Designing a small helical binder for a pomegranate phosphotransfer protein

A histidine is the signature residue of this site, on a target from a family that relays phosphoryl groups through a histidine side chain. The target is the histidine-containing phosphotransfer protein of Punica granatum, and the binder is a 63-residue miniprotein that meets it with two helices. Every structure and binding outcome here is predicted, not measured.

Target sequence: MEVGELQQSLMDYMNSLRSQEILDSQFGQLQRLQDESSPNFVAEVLTLFFTDSKDLIKELSEALNQQNVDFKEVDSCVHQLKGSSASIGAQRLKKTCIDFSRFCNEKNRQACLKCLEQMREEFNLVRSKLNGLLQIEKQIVAAGGSIPIMDL

Starting binder sequence: SYLRRRRKLRRLRLLAEEYEEAREEFKEAFALYRRGGISEEELREAYRRWVYARYLLDEVASE

Predicted complex (target, then binder):
Amino acid sequence: MEVGELQQSLMDYMNSLRSQEILDSQFGQLQRLQDESSPNFVAEVLTLFFTDSKDLIKELSEALNQQNVDFKEVDSCVHQLKGSSASIGAQRLKKTCIDFSRFCNEKNRQACLKCLEQMREEFNLVRSKLNGLLQIEKQIVAAGGSIPIMDL
Amino acid sequence: SYLRRRRKLRRLRLLAEEYEEAREEFKEAFALYRRGGISEEELREAYRRWVYARYLLDEVASE
Repeated sequence: MEVGELQQSLMDYMNSLRSQEILDSQFGQLQRLQDESSPNFVAEVLTLFFTDSKDLIKELSEALNQQNVDFKEVDSCVHQLKGSSASIGAQRLKKTCIDFSRFCNEKNRQACLKCLEQMREEFNLVRSKLNGLLQIEKQIVAAGGSIPIMDL
Repeated sequence: SYLRRRRKLRRLRLLAEEYEEAREEFKEAFALYRRGGISEEELREAYRRWVYARYLLDEVASE
């Protein structure tokens, strides 16, 4: 596939993720931090995001399964995931964190458990889509092209 | 009220500065990590400070 076709494919892919609210324009801001001195910045930040988010989701599950739920501890984990989701532009996951935090403030364990299941689904979805995005980026770089940036 | 809006804007400016500082600290940590100058744990700590600063900024912006 030619470089221009790969670049257009990535742009279409990003536009699709934006229209589905899986990503927002903050992903473009993340991309703008990548430069000659940090040529794999986006890929490595996303790797940190996947690992950290997986750990946070595990911590949330363990905290919600305690006999006496510490809702401040739960809310703290949710805030961390909300911040990381916002930083990379994972819009749907961020919205799930907002709902989760509301239920934590209400001390509603059952609603938090439902939000946790939705959070797992949204995390798996965005991780799958971003891994697909990174594969297209690898093909563009291998073909000698530059990576297109998401529009603001 | 006007005074409440002014206080919110001042808070937003302070948090935006802290967010930008944390972002630059993370970029520096990232560069050091690539050269073997810091551990993965230290890089992850810088990452967490950066993303938490974003959380604080967004909280005030949505009030």

Besides that histidine, His79, the target presents a hydrophobic patch (Leu33, Phe41, Val45, Leu48) and several acidic residues (Asp35, Glu44, Asp52, Asp55). Each design mutates the incumbent, the best binder so far, and is compared with it. The starting binder is the first incumbent.

1. Q: Does R48N help or hurt? A: It hurts predicted binding badly. Arg48, on the binder's second helix, forms a salt bridge with target Asp52. Asparagine is shorter and uncharged, so it cannot supply that bridge, and the variant has no reliable placement on the target.

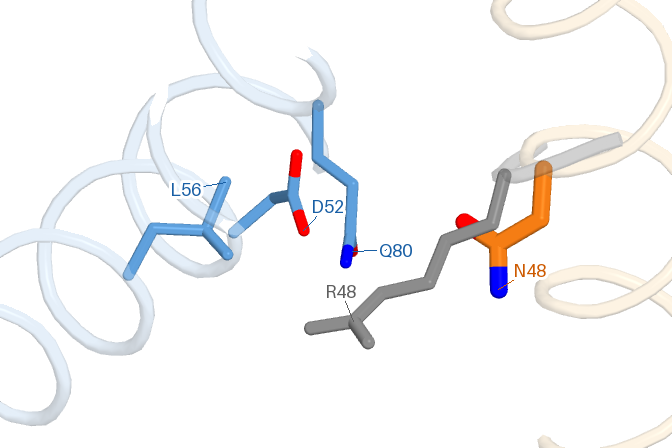
R48N is shown near Asp52, Leu56 and Gln80, with the old side chain gray, the new one orange and target residues blue. Here and below, any dashes link polar atoms that lie close in one sampled model; some don't hold up in repeat predictions, and the text doesn't count them.

2. Q: True or false: the K27R variant binds less tightly than the incumbent. A: True, in the prediction. Lys27, on the first helix, pairs with target Asp35, hydrogen-bonds to the backbone of Leu33 and rests against Phe41. Arginine keeps the charge, yet the binding mode becomes uncertain. Its broader tip may fit this niche poorly.

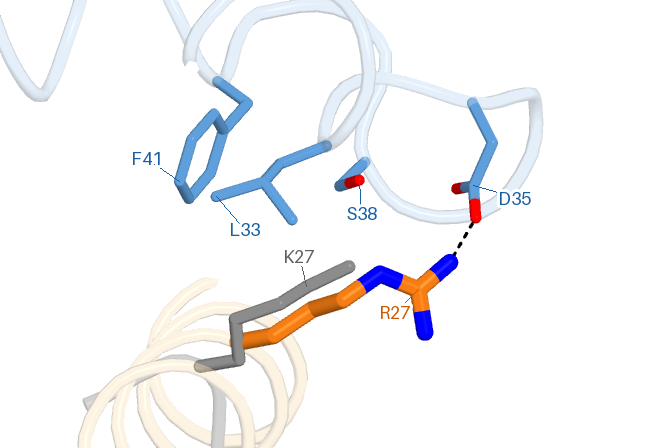
K27R is shown with target Leu33, Asp35, Ser38 and Phe41.

3. Q: Is the binder improved by L43A? A: It appears not; predicted binding worsens. Leu43, on the second helix, lies against target Leu48. Alanine is probably too short to cover that hydrophobic side chain, and no dependable complex emerges.

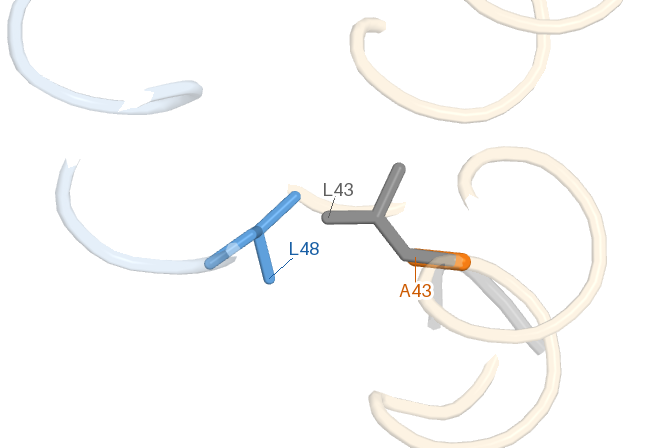
L43A is shown with target Leu48.

4. Q: Briefly, what is the effect of R44K? A: It severely impairs modelled binding. Arg44, on the second helix, makes a salt bridge with target Asp55, whereas the lysine variant has no convincing docked position. Charge alone seems insufficient, and arginine's reach and multiple hydrogen-bond donors may be needed.

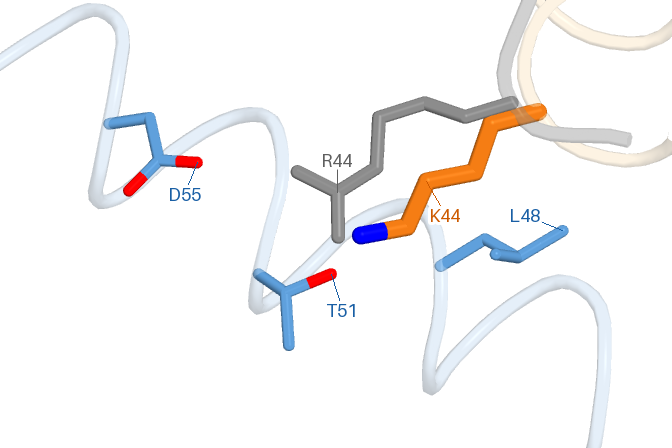
R44K is shown with target Leu48, Thr51 and Asp55.

5. Q: What does R48T do to the strength of the complex? A: It is predicted to weaken it greatly. Threonine, like asparagine, cannot replace the salt bridge from Arg48 to target Asp52, and the placement is again uncertain. Both results suggest a need for a long, positive side chain here.

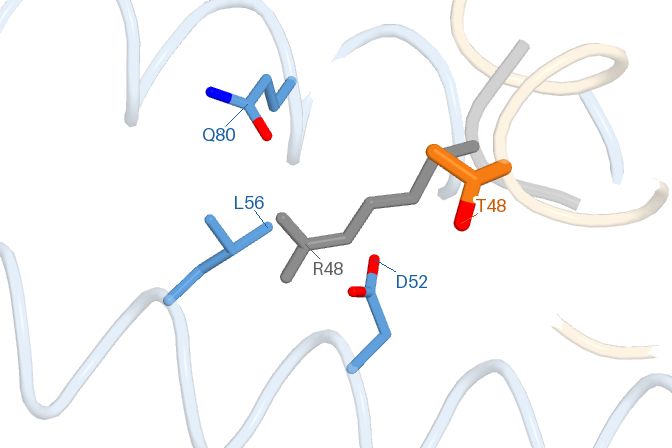
R48T is shown with target Asp52, Leu56 and Gln80.

6. Q: Does the Y19S variant bind more tightly than the incumbent? A: No, it is expected to bind far less tightly. Tyr19, on the first helix, only grazes target Gln26, yet with serine the binder finds no reliable position. So faint a contact does not explain the loss; the ring might instead support the binder's own fold.

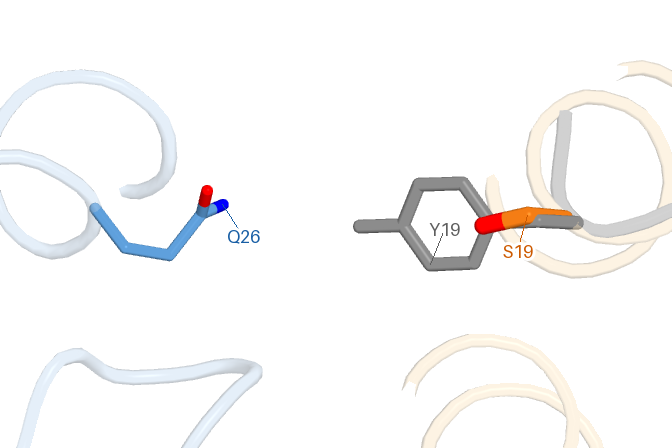
Y19S is shown near target Gln26, with the variant laid onto the earlier design's pose.

7. Q: Is Y55K a help or a hindrance? A: A hindrance, by the prediction. Tyr55, on the second helix, hydrogen-bonds to target His79 and packs against both it and Lys82. Lysine makes no lasting target contact, and the binder sits differently. Losing the ring, and adding positive charge near Lys82, may both contribute.

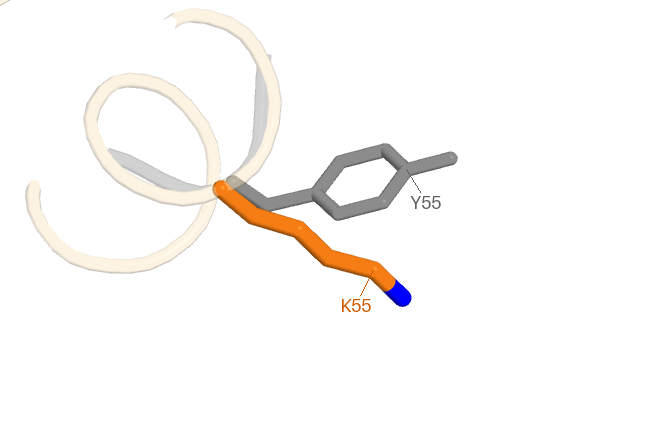
Y55K is shown with the old binder laid onto the new pose and no target residue close enough to draw.

8. Q: True or false: Y47E loosens the binder's hold on the target. A: True, and the predicted loss is large. Tyr47, on the second helix, lies across target Leu48 and Asp52. With glutamate the binding mode is unresolved, plausibly because a negative charge suits neither a hydrophobic neighbor nor an acidic one.

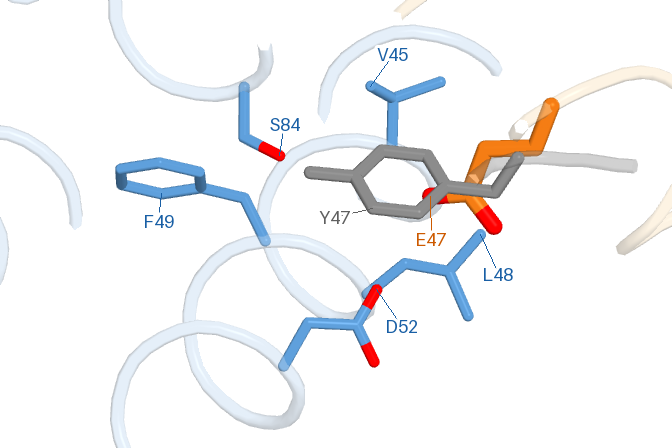
Y47E is shown with target Val45, Leu48, Phe49, Asp52 and Ser84.

9. Q: Does F30L improve the binder? A: It appears so, with a large gain in predicted binding. On the first helix, Phe30 touches target Ser38, Phe41 and Glu44; leucine keeps Phe41 and Glu44. Binder Arg34 gains a salt bridge to Glu44, and Arg44 now packs against target Asp52. Meanwhile binder Lys27 loses its hydrogen bond to Leu33, and Arg54 its packing on target Gln26. The smaller side chain may let the helix settle more favorably. This design becomes the incumbent.

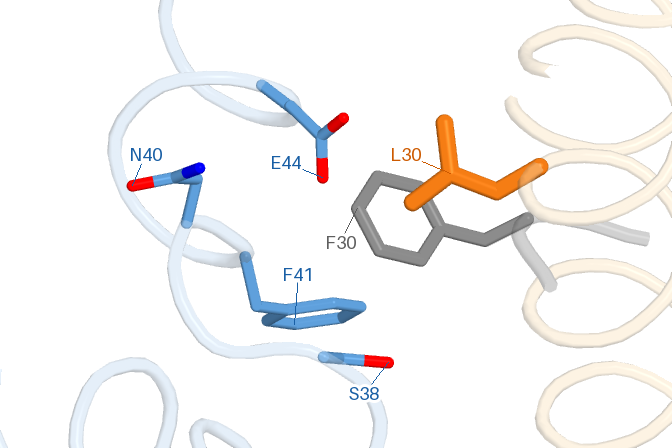
F30L is shown with target Ser38, Asn40, Phe41 and Glu44.

10. Q: In short, how does L43M affect binding? A: It improves it, as modelled. Methionine packs against target Leu48, as leucine does. The binder recovers the Lys27 hydrogen bond and the Arg54 packing, while Arg44 gives up its packing on target Asp52. Together with the alanine result, this suggests that the position rewards hydrophobic reach, perhaps aided by flexibility. L43M joins F30L in the incumbent.

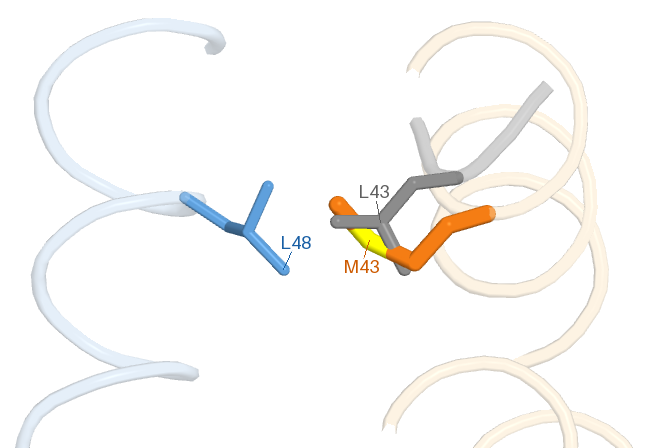
L43M is shown with target Leu48.

11. Q: What does W50F do to the complex? A: It weakens it, according to the prediction. Trp50, on the second helix, spans target Val45 and Ser87, whereas phenylalanine touches Leu33 instead. Binder Val51 picks up target Gly83, but Tyr55 stops packing on Lys82. The larger indole ring probably fills the space between the target's helices better.

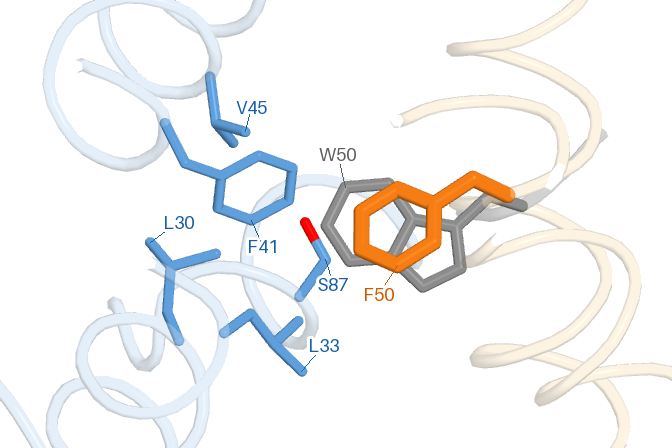
W50F is shown with target Leu30, Leu33, Phe41, Val45 and Ser87.

12. Q: Does the L30I variant bind more tightly than the incumbent? A: No, less tightly in the model. Both side chains touch target Phe41 and Glu44, although binder Arg54 loses its packing on Gln26. That hardly explains the result, since F30L brings the same loss. Shape may be the cause, as isoleucine branches next to the backbone and suits a helix less well than leucine.

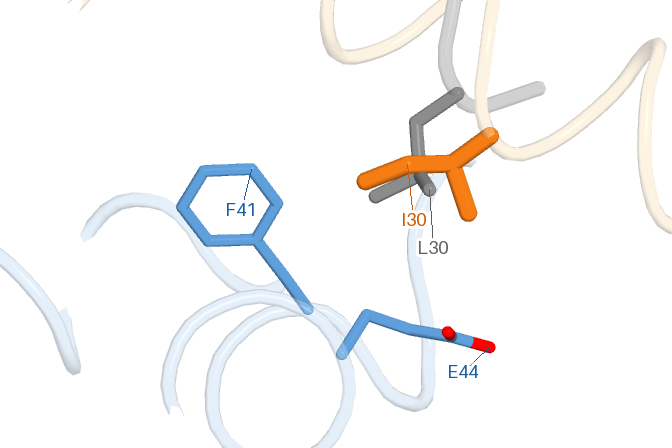
L30I is shown with target Phe41 and Glu44.

13. Q: Does V51A help or hurt? A: It helps predicted binding. On the second helix, alanine keeps valine's contact with target Ser84, and binder Arg48 gains packing against Gln80. A small, helix-favoring residue may allow a closer approach to the target helix that carries His79. V51A is carried forward with F30L and L43M.

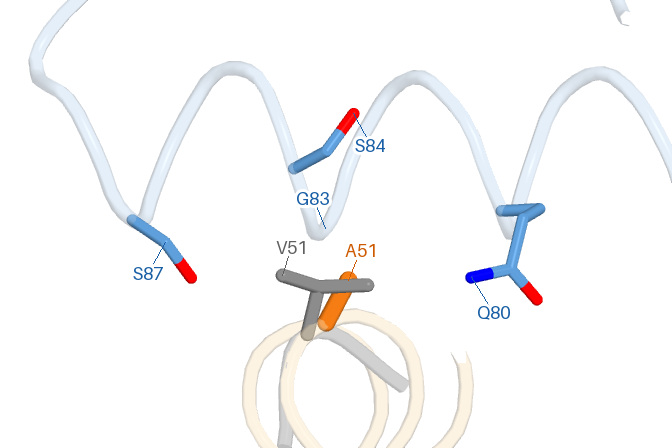
V51A is shown with target Gln80, Gly83, Ser84 and Ser87.

14. Q: True or false: the Y55H variant binds less tightly than the incumbent. A: False; predicted binding is roughly equal. Histidine preserves tyrosine's hydrogen bond and packing with target His79, and trades packing on Lys82 for a hydrogen bond to it. Binder Arg54 also touches target Gly83. Either polar ring seems to serve where lysine does not. The incumbent keeps Tyr55.

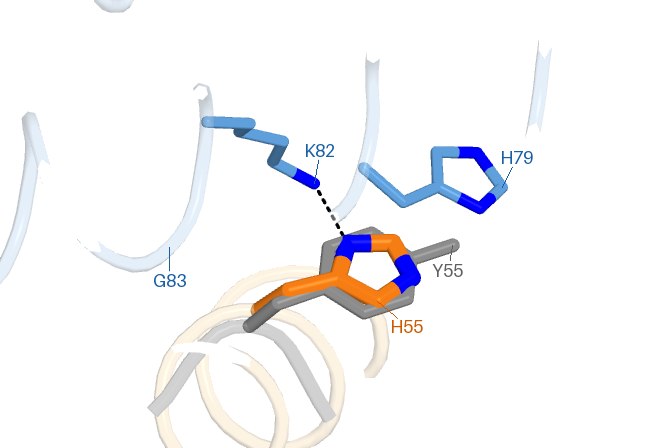
Y55H is shown with target His79, Lys82 and Gly83.

15. Q: Is the binder improved by R54Y? A: It appears not; predicted binding worsens sharply. Arg54, on the second helix, hydrogen-bonds to target Gln26 and packs against it and Ala86. Tyrosine keeps all this and adds Ser87. Binder Tyr55 also reaches target Gly83, and binder Asp58 pairs with Lys94. However, Arg48 loses both its packing and its backbone hydrogen bond with target Gln80. The rigid ring may shift the helix at a cost that the new contacts cannot repay.

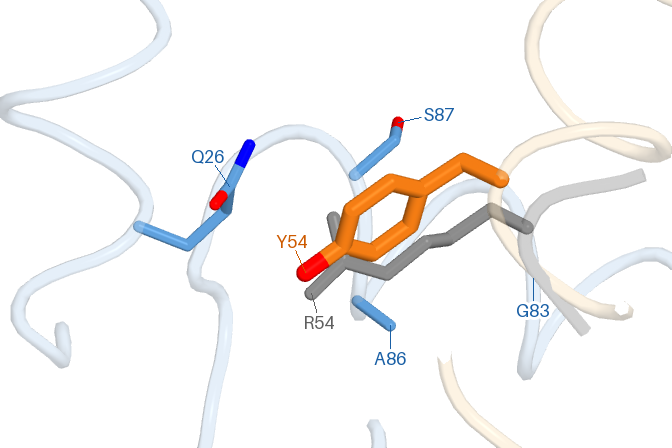
R54Y is shown with target Gln26, Gly83, Ala86 and Ser87.

16. Q: Briefly, what does E40D mean for binding? A: It greatly impairs it in the prediction. Glu40, on the second helix, has no persistent target contact, yet aspartate leaves the complex poorly defined. The contacts offer no explanation, though aspartate's lower helix propensity could matter.

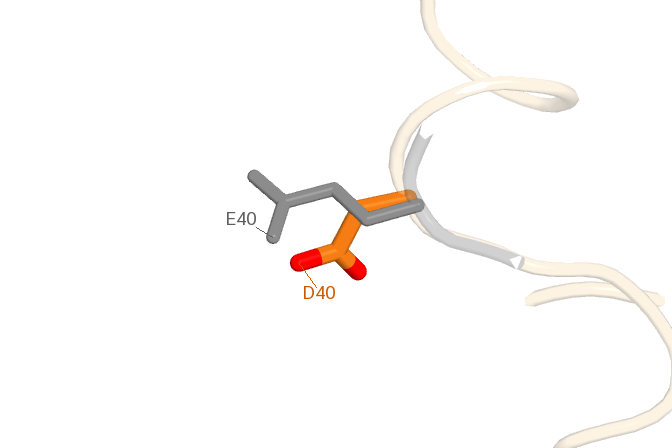
E40D is shown with no target residue close enough to draw.

The best design overall carries F30L, L43M and V51A. It is predicted to bind far better than the starting binder, with a confidently modelled interface.

Final binder sequence: SYLRRRRKLRRLRLLAEEYEEAREEFKEALALYRRGGISEEEMREAYRRWAYARYLLDEVASE

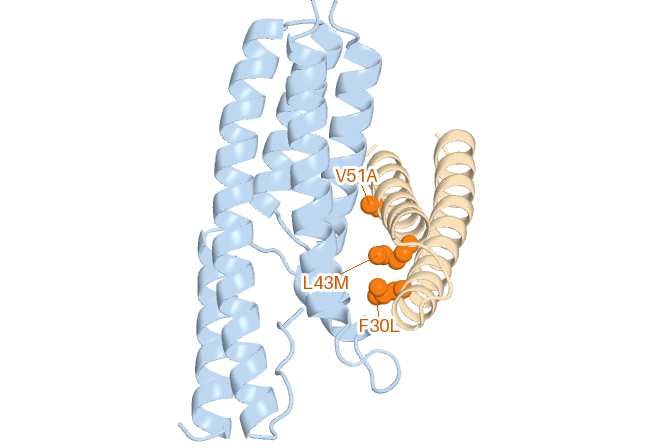
The whole final complex is shown with the target pale blue, the binder pale orange and the side chains that differ from the start as orange spheres.

What does this target want from a binder? Over its hydrophobic patch, the predictions favor leucine at binder position 30, methionine at 43, tyrosine at 47 and tryptophan at 50. Binder Phe26 also covers this patch but is never varied. Facing target Ser84, position 51 does better with alanine than with valine.

Around that core, the predictions favor specific polar partners on the binder: Lys27 for target Asp35, Arg44 for Asp52 and Asp55, Arg48 for Asp52 and Gln80, and Arg54 for Gln26. Position 55 suits a hydrogen-bonding ring, tyrosine or histidine, against target His79. Salt bridges from binder Arg34 to Glu44 and from binder Glu59 to Lys82 complete the rim, although neither is tested.

The predictions argue against shrinking binder positions 43, 48 or 50, and against isoleucine at 30, an acid at 47, tyrosine at 54 or lysine at 55. They also discourage swapping lysine and arginine at 27 or 44, and favor keeping Tyr19 and Glu40, even though these residues make little or no contact with the target.